# Shaping a minibinder against a clostridial UPF0102 protein

The target is UPF0102 protein DBX63_05305 from Clostridia. Its binding site combines an alanine-rich helix face, a neighbouring strand, the tyrosine-bearing loop between them and the C-terminal tail.

Target sequence: MNRRELGALGEALALRYMQERGFVLLAKNYRALRCEIDLVLRDGKTIVFAEVKTRAASSAYGLGREAVTAAKQRNIAKAAAAYLAAYSLYDACVRFDVLEVDAANNSVTHIPGAFTL

Starting binder, 64 residues: QNPPIPFLSLVLRLYPTKTKEARRLIEEAKRKGGITREEIYSEVARVLGMDPERFKSVVDALLA

Predicted complex (target, then binder):
């Protein structure tokens, strides 16, 4: 499975995981300001901007698990603000989540509020 | 785990230069009250590049 196929599988697993828990999908792979947000979801009045990180079994050992870098966090936050403005969601609250997908085990670890500015 | 934050809070954190001016205007509005407060809120929305009516609604909710 190539990287594009692995990423697509990971996003599908992450989305299913979140939908089973009552989150409503608003957008996939939303692009704004040269940044991409993997999943945009709604949980009541909260708009959740989620980064999906997919691991294959071959990359599971010996690699440090990199946090979302500060630069990426800022870029995701800018794209999130653009999304909220474009859809006039001025009354919304915002949260940034990480979804870690273990593709070998079809498992998802949800890290709510993984980062903020 | 970081809690959800209001949209206005996200905007203020993203644009620190505009945020300093916006924070000053918000403090002035709190002191003055009334119609002057609304005029200051409109100017802050303009500085931040937001719709003035929606910005006022968000700020009123945050300050309530």

All structures and outcomes here come from computation, not from experiment.

The binder's N-terminal loop runs along the target's tail and strand, while its first helix presents F7, L10, R13 and L14 to the site. Each variant is built from the best design so far, called the current lead, and is compared with it.

## The first helix and the rim of the site

With N2Q, L14F and M50F, the binder is predicted to bind far less tightly than the starting design. In that design, N2 hydrogen-bonds to target G113, L14 rests against target R74, A77, K78 and L117, and M50 only grazes target Y90. The variant has no reliable bound structure. A ring at position 14 may crowd its neighbours, but the mutations cannot be judged separately, and all are dropped.

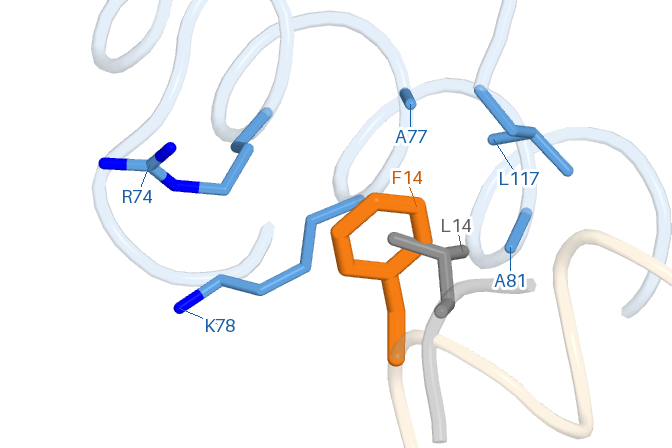
Binder mutation L14F beside target R74, A77, K78, A81 and L117, with the old side chain gray, the new one orange and target residues blue. In every panel, a dashed line is a polar contact in that particular model; the text follows the consensus of the predictions, so the two can differ.

The combination of G34F, G49S and F55R improves predicted engagement of the target. Binder F34 now lies against target Y90, as does the unchanged A29, while F7 loses contact with target A81 and A85. Neither S49 nor R55 touches the target consistently. Covering the tyrosine ring is a plausible source of the gain, though no mutation is isolated. All three pass into the new lead.

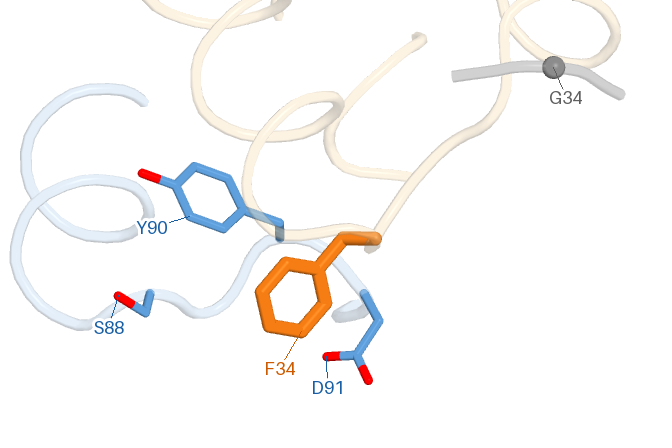
G34F near target S88, Y90 and D91, with the old binder laid onto the new pose.

For F7I, R13L and A29D, computed affinity falls far below that of the current lead, and no dependable pose emerges. In the lead, binder F7 contacts target L84 and Y90, R13 hydrogen-bonds to the backbone of target L117, and A29 touches Y90. Removing a ring, removing a hydrogen-bond donor or placing an acid against the tyrosine could each be costly.

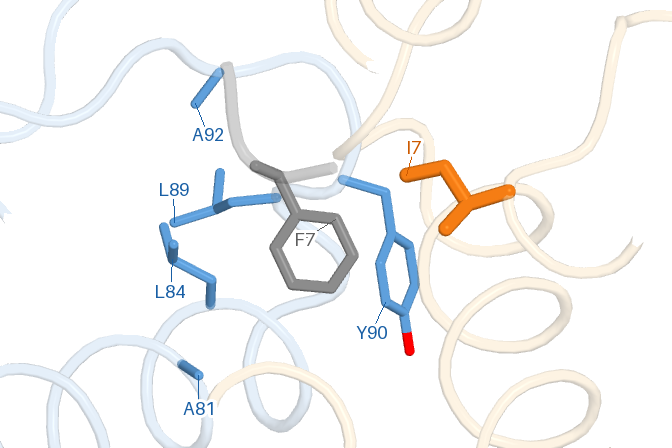
F7I among target A81, L84, L89, Y90 and A92, with the variant laid onto the earlier pose.

## The strand and the adjoining hydrophobic patch

Together, P4E, P6R and Y15S are expected to be very detrimental to binding. In the current lead, P4 sits against target T46 and R95, whereas P6 merely brushes target A92 and C93, and Y15 skims target K78. The variant cannot be placed with confidence. Proline restricts backbone motion, so these replacements may loosen the loop that pairs with the target's strand.

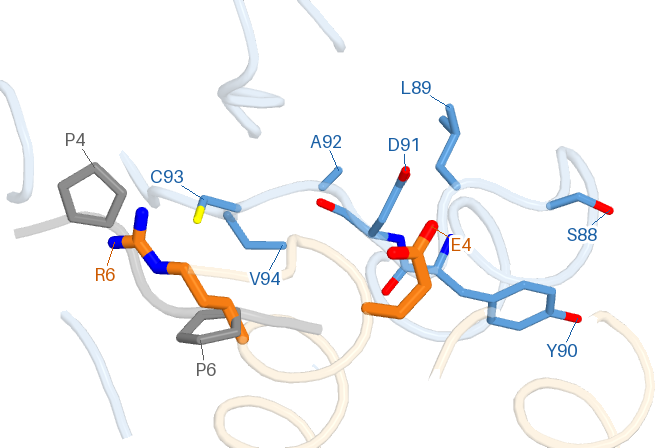
P4E and P6R overlaid on the earlier pose, with target residues S88 through V94.

Calculations indicate that L10E alone strongly disfavors complex formation, leaving no convincing bound arrangement. In the current lead, L10 nestles among target A80, A81, V94 and F96. These nonpolar side chains offer a carboxylate nothing in return for the water it must shed, which probably explains the loss.

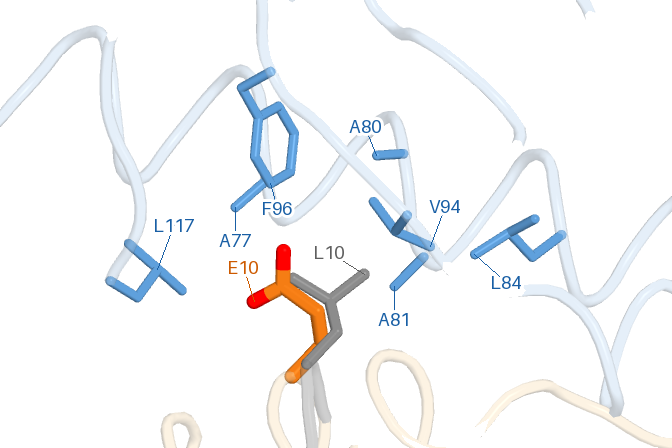
L10E overlaid on the earlier pose, facing target A77, A80, A81, L84, V94, F96 and L117.

The complex with the P4F and P6K variant is modelled as far weaker than with the current lead, and its geometry is uncertain. Binder position 4 stays nonpolar this time, so hydrophobicity beside target T46 and R95 seems insufficient. The result again suggests a structural role for the prolines, without showing which matters more.

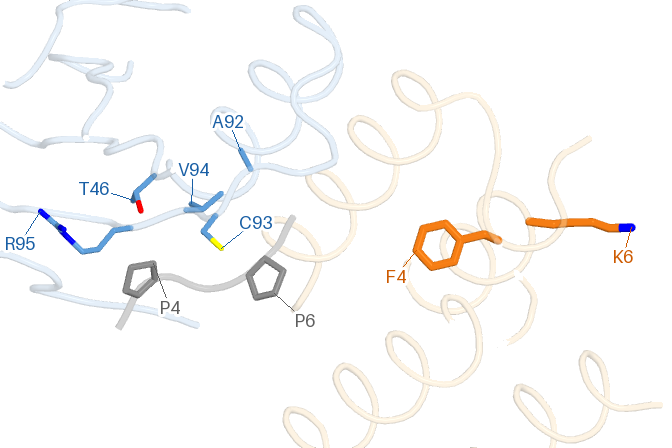
P4F and P6K overlaid on the earlier pose, near target T46 and A92 through R95.

With I5W and A29I, the binder is predicted to hold the target much less tightly. The current lead's I5 pairs backbone to backbone with target V94, and its small A29 fits against target Y90. Larger side chains might disturb either arrangement, but there is no trustworthy pose to distinguish these possibilities.

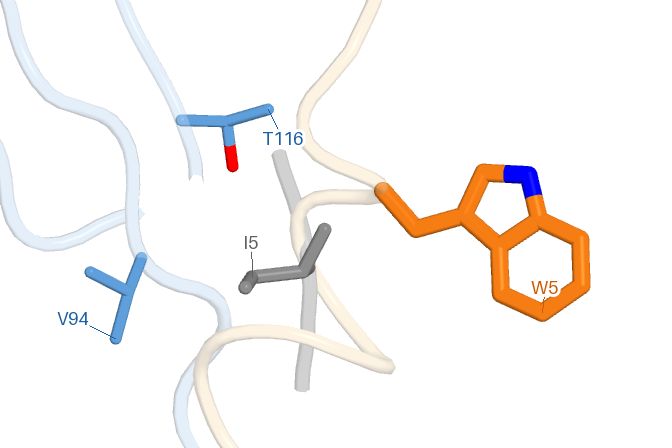
I5W overlaid on the earlier pose, beside target V94 and T116.

## The periphery of the interface

The computed effect of M50K is improved engagement, and this variant becomes the current lead. Position 50 lies in the binder's third helix, where neither methionine nor lysine makes a lasting contact with the target. Lysine generally suits an exposed surface, but the contacts do not explain this gain.

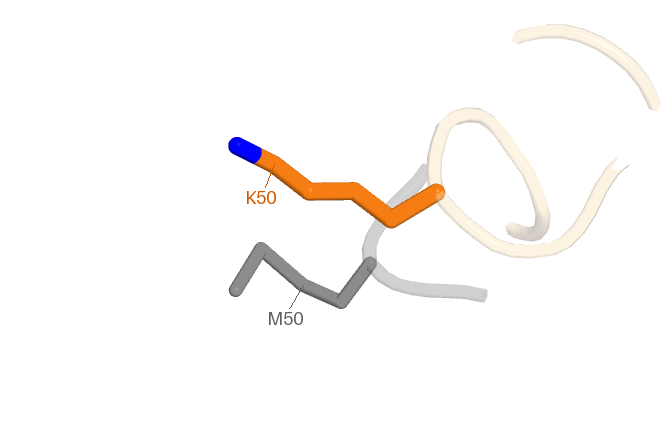
M50K on the binder, with no target residue close enough to be drawn.

## The target's helix face and tyrosine loop

For F7W with L14Q, predicted affinity is lower than that of the current lead. Binder W7 keeps contact with target L84 and Y90, reaches A81 and A85, and hydrogen-bonds to the A81 backbone, but the backbone bond to target A92 disappears. Binder Q14 touches only target K78, giving up leucine's contacts with A77 and L117 and its backbone bond to R74. The losses apparently outweigh the additions.

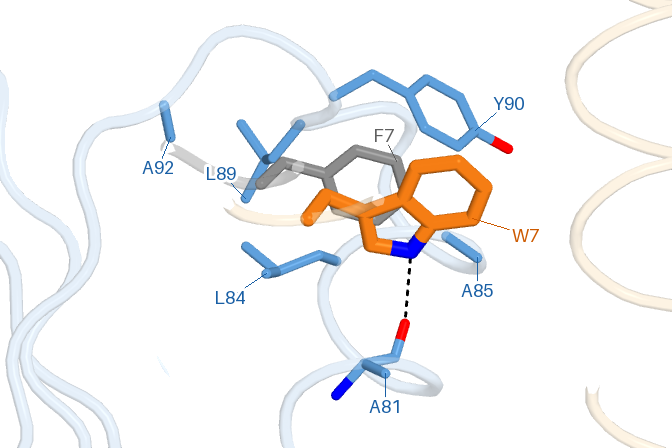
F7W among target A81, L84, A85, L89, Y90 and A92.

On its own, F7M is expected to be detrimental to binding. Methionine preserves the contacts with target L84 and Y90 and the backbone bond to A92, so a flexible nonpolar chain can occupy the ring's place. Elsewhere, binder K32 loses a hydrogen bond to target S88, though that need not be the cause. The current lead is unchanged.

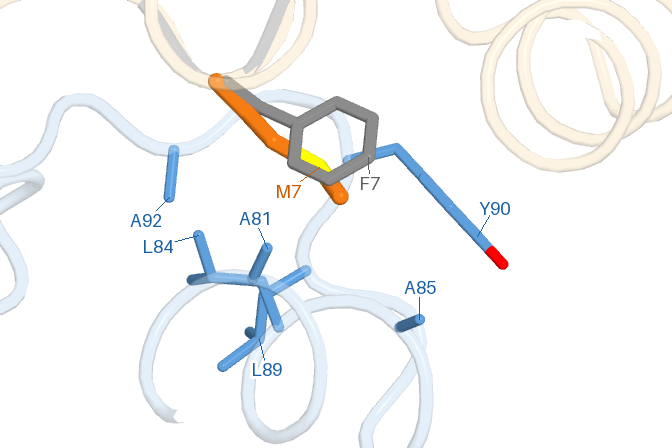
F7M beside target A81, L84, A85, L89, Y90 and A92.

According to the calculations, L10V disfavors complex formation. Valine keeps target V94 and touches L117 but no longer reaches A81 or F96. A new hydrogen bond from binder E28 to target Y90 does not make up the difference. Alongside L10E, this suggests that the patch needs leucine's reach as well as its nonpolar character.

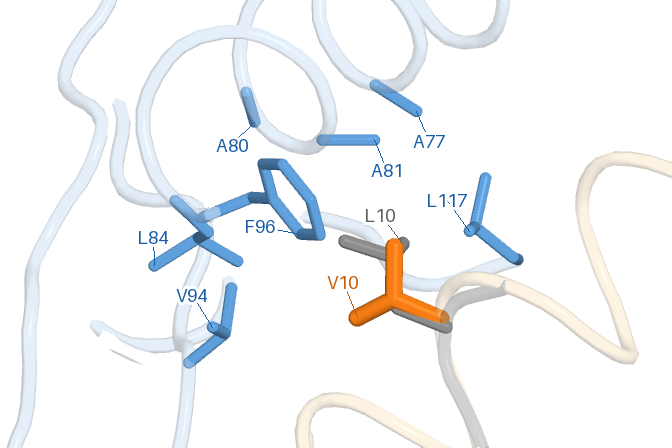
L10V facing target A77, A80, A81, L84, V94, F96 and L117.

The L14A, E28Y and K32Y variant forms a much weaker predicted complex than the current lead. Binder A14 retains target A77 and K78 but loses R74 and L117. Y28 lies against target Y90, as glutamate did, and Y32 gives up the bond to target S88. The N-terminal loop also trades contacts, gaining some at I5 and losing others at N2 and P4. Shortening residue 14 is one plausible cause among several.

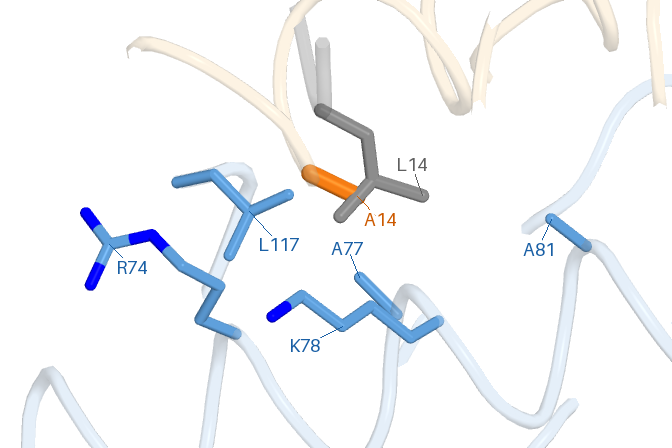
L14A beside target R74, A77, K78, A81 and L117.

With P3E, L10V and A29V, modelled binding is far weaker and no clear pose emerges. In the current lead, P3 hardly meets target V94, so its role may be to shape the loop. L10V is already unfavorable alone, and the larger drop here suggests an added cost from replacing the proline, enlarging A29 beside target Y90, or both.

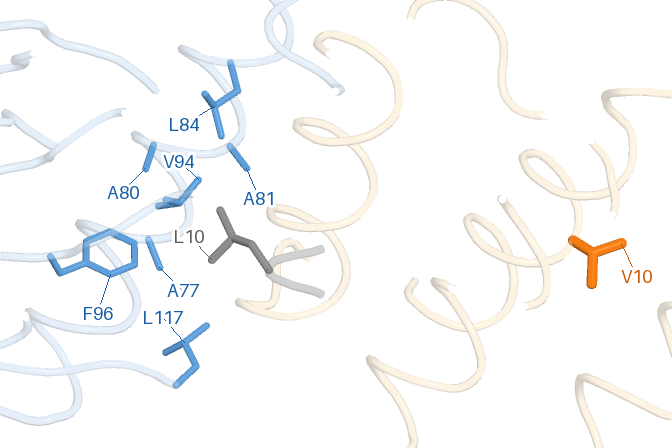
L10V overlaid on the earlier pose, among target A77, A80, A81, L84, V94, F96 and L117.

The joint effect of P3L, L10T and K32R is sharply reduced predicted engagement, without a well-defined complex. Threonine is shorter and more polar than leucine, probably a poor match for target A81, V94 and F96. The variant also replaces a loop proline and the lysine that bonds to target S88, so position 10 may not be solely responsible.

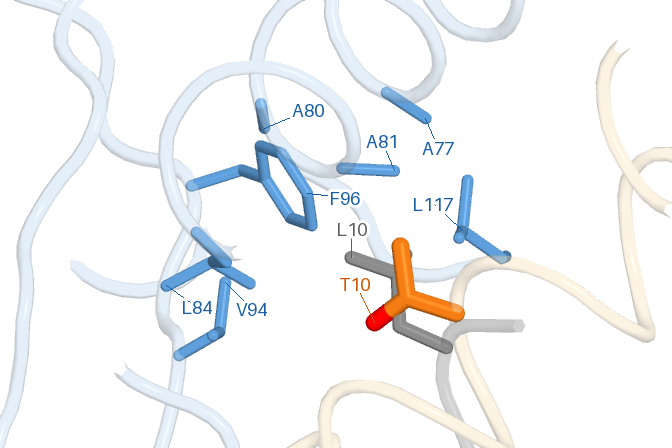
L10T with target A77, A80, A81, L84, V94, F96 and L117.

For F7M with A61K, computed affinity rises far above that of the current lead, and both mutations are carried forward. Binder M7 keeps target L84, Y90 and the A92 backbone bond, and adds A85. Binder L14 gains packing against target R74, and R37 bonds to the backbone of target L117. Binder R55 settles against target Y90 as A29 and F34 leave it, while K32 loses its bond to target S88.

Because F7M alone is unfavorable in the same lead, A61K makes the difference in this pairing. Yet position 61, in the fourth helix, has no persistent target contact before or after. Its effect is presumably indirect, and A61K without methionine is untested.

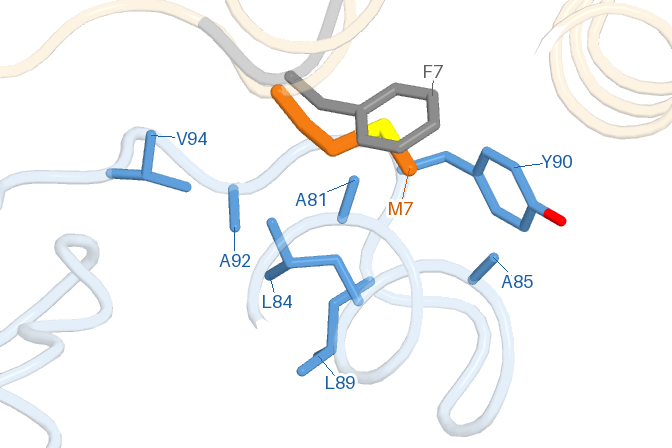
F7M surrounded by target A81, L84, A85, L89, Y90, A92 and V94.

## Around the target's C-terminus

Together, R13Q and R37A are expected to harm binding greatly. In the current lead, both arginines hydrogen-bond to the backbone of target L117, and R13 also bonds to T116. Q13 still touches L117, but these bonds vanish. Binder R55 and K56 also leave target Y90 as A29 and F34 return, and R55 loses its salt bridge to target D91. Since L117 ends the chain, long cationic side chains plausibly suit its terminal carboxylate.

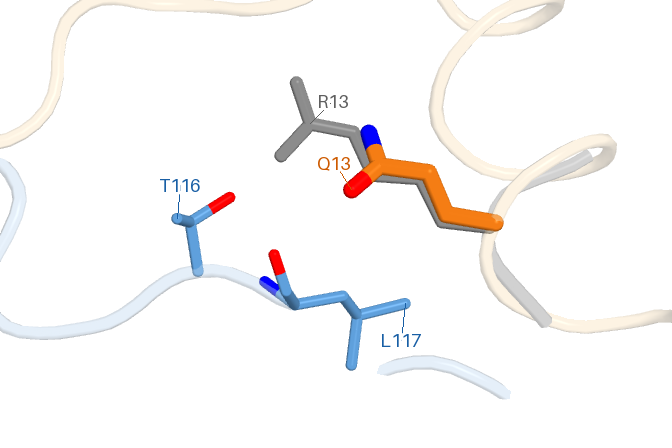
R13Q beside target T116 and L117.

The complex with the L10V and L14F variant is predicted to be far weaker than with the current lead. Binder V10 contacts target A80, A81, L84 and V94 but misses F96, and F14 loses target R74. Binder I5 and Y15 gain contacts, but M7 leaves target A85, and R13 and R37 lose their bonds to target L117. The bulkier ring may compound the valine penalty by unsettling the tail.

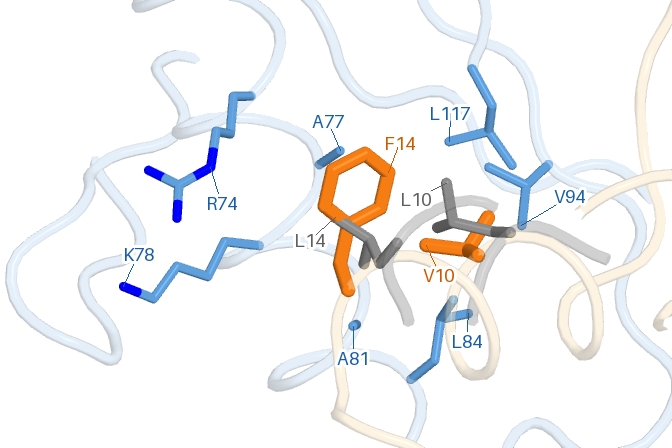
L10V and L14F among target R74, A77, K78, A81, L84, V94 and L117.

## The interface as a whole

The best design carries F7M, G34F, G49S, M50K, F55R and A61K. It is predicted to bind far better than the starting design, with a confidently modelled interface.

Final sequence: QNPPIPMLSLVLRLYPTKTKEARRLIEEAKRKGFITREEIYSEVARVLSKDPERRKSVVDKLLA

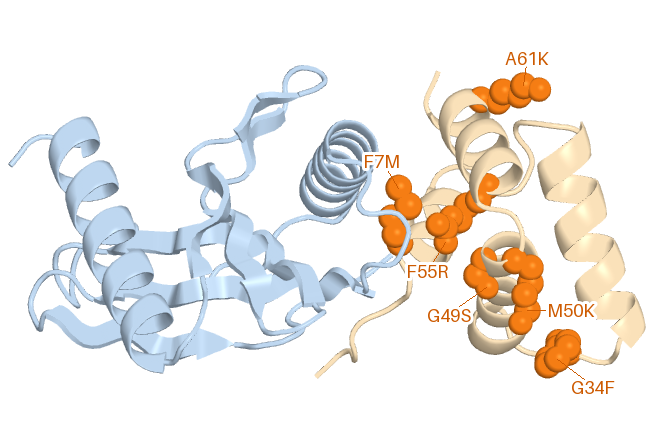
The final complex, with the target pale blue, the binder pale orange and side chains that differ from the start shown as orange spheres.

The predictions favor a nonpolar face on the binder's first helix. The clearest case is leucine at position 10, which reaches target A81, V94 and F96. Leucine also seems preferred at 14, although it is only ever replaced alongside other mutations. Position 7 suits a nonpolar side chain that meets target L84 and Y90 while preserving the backbone bond to A92. Phenylalanine serves, and methionine comes out ahead only when paired with K61.

Around this core, the models favor a proline-rich N-terminal loop in which N2 and I5 pair with the backbone of target G113 and V94. They also favor arginines at 13 and 37 beside the target's C-terminus, and cover for target Y90, which binder R55, K56 and V59 help supply while R55 pairs with target D91. Lysines at 50 and 61 appear to help without direct contact.

The predictions argue against a charged or shorter residue at position 10. On the less direct evidence of combined mutations, they also discourage replacing the loop prolines, changing L14, enlarging A29 or removing the arginines that hold the target's tail.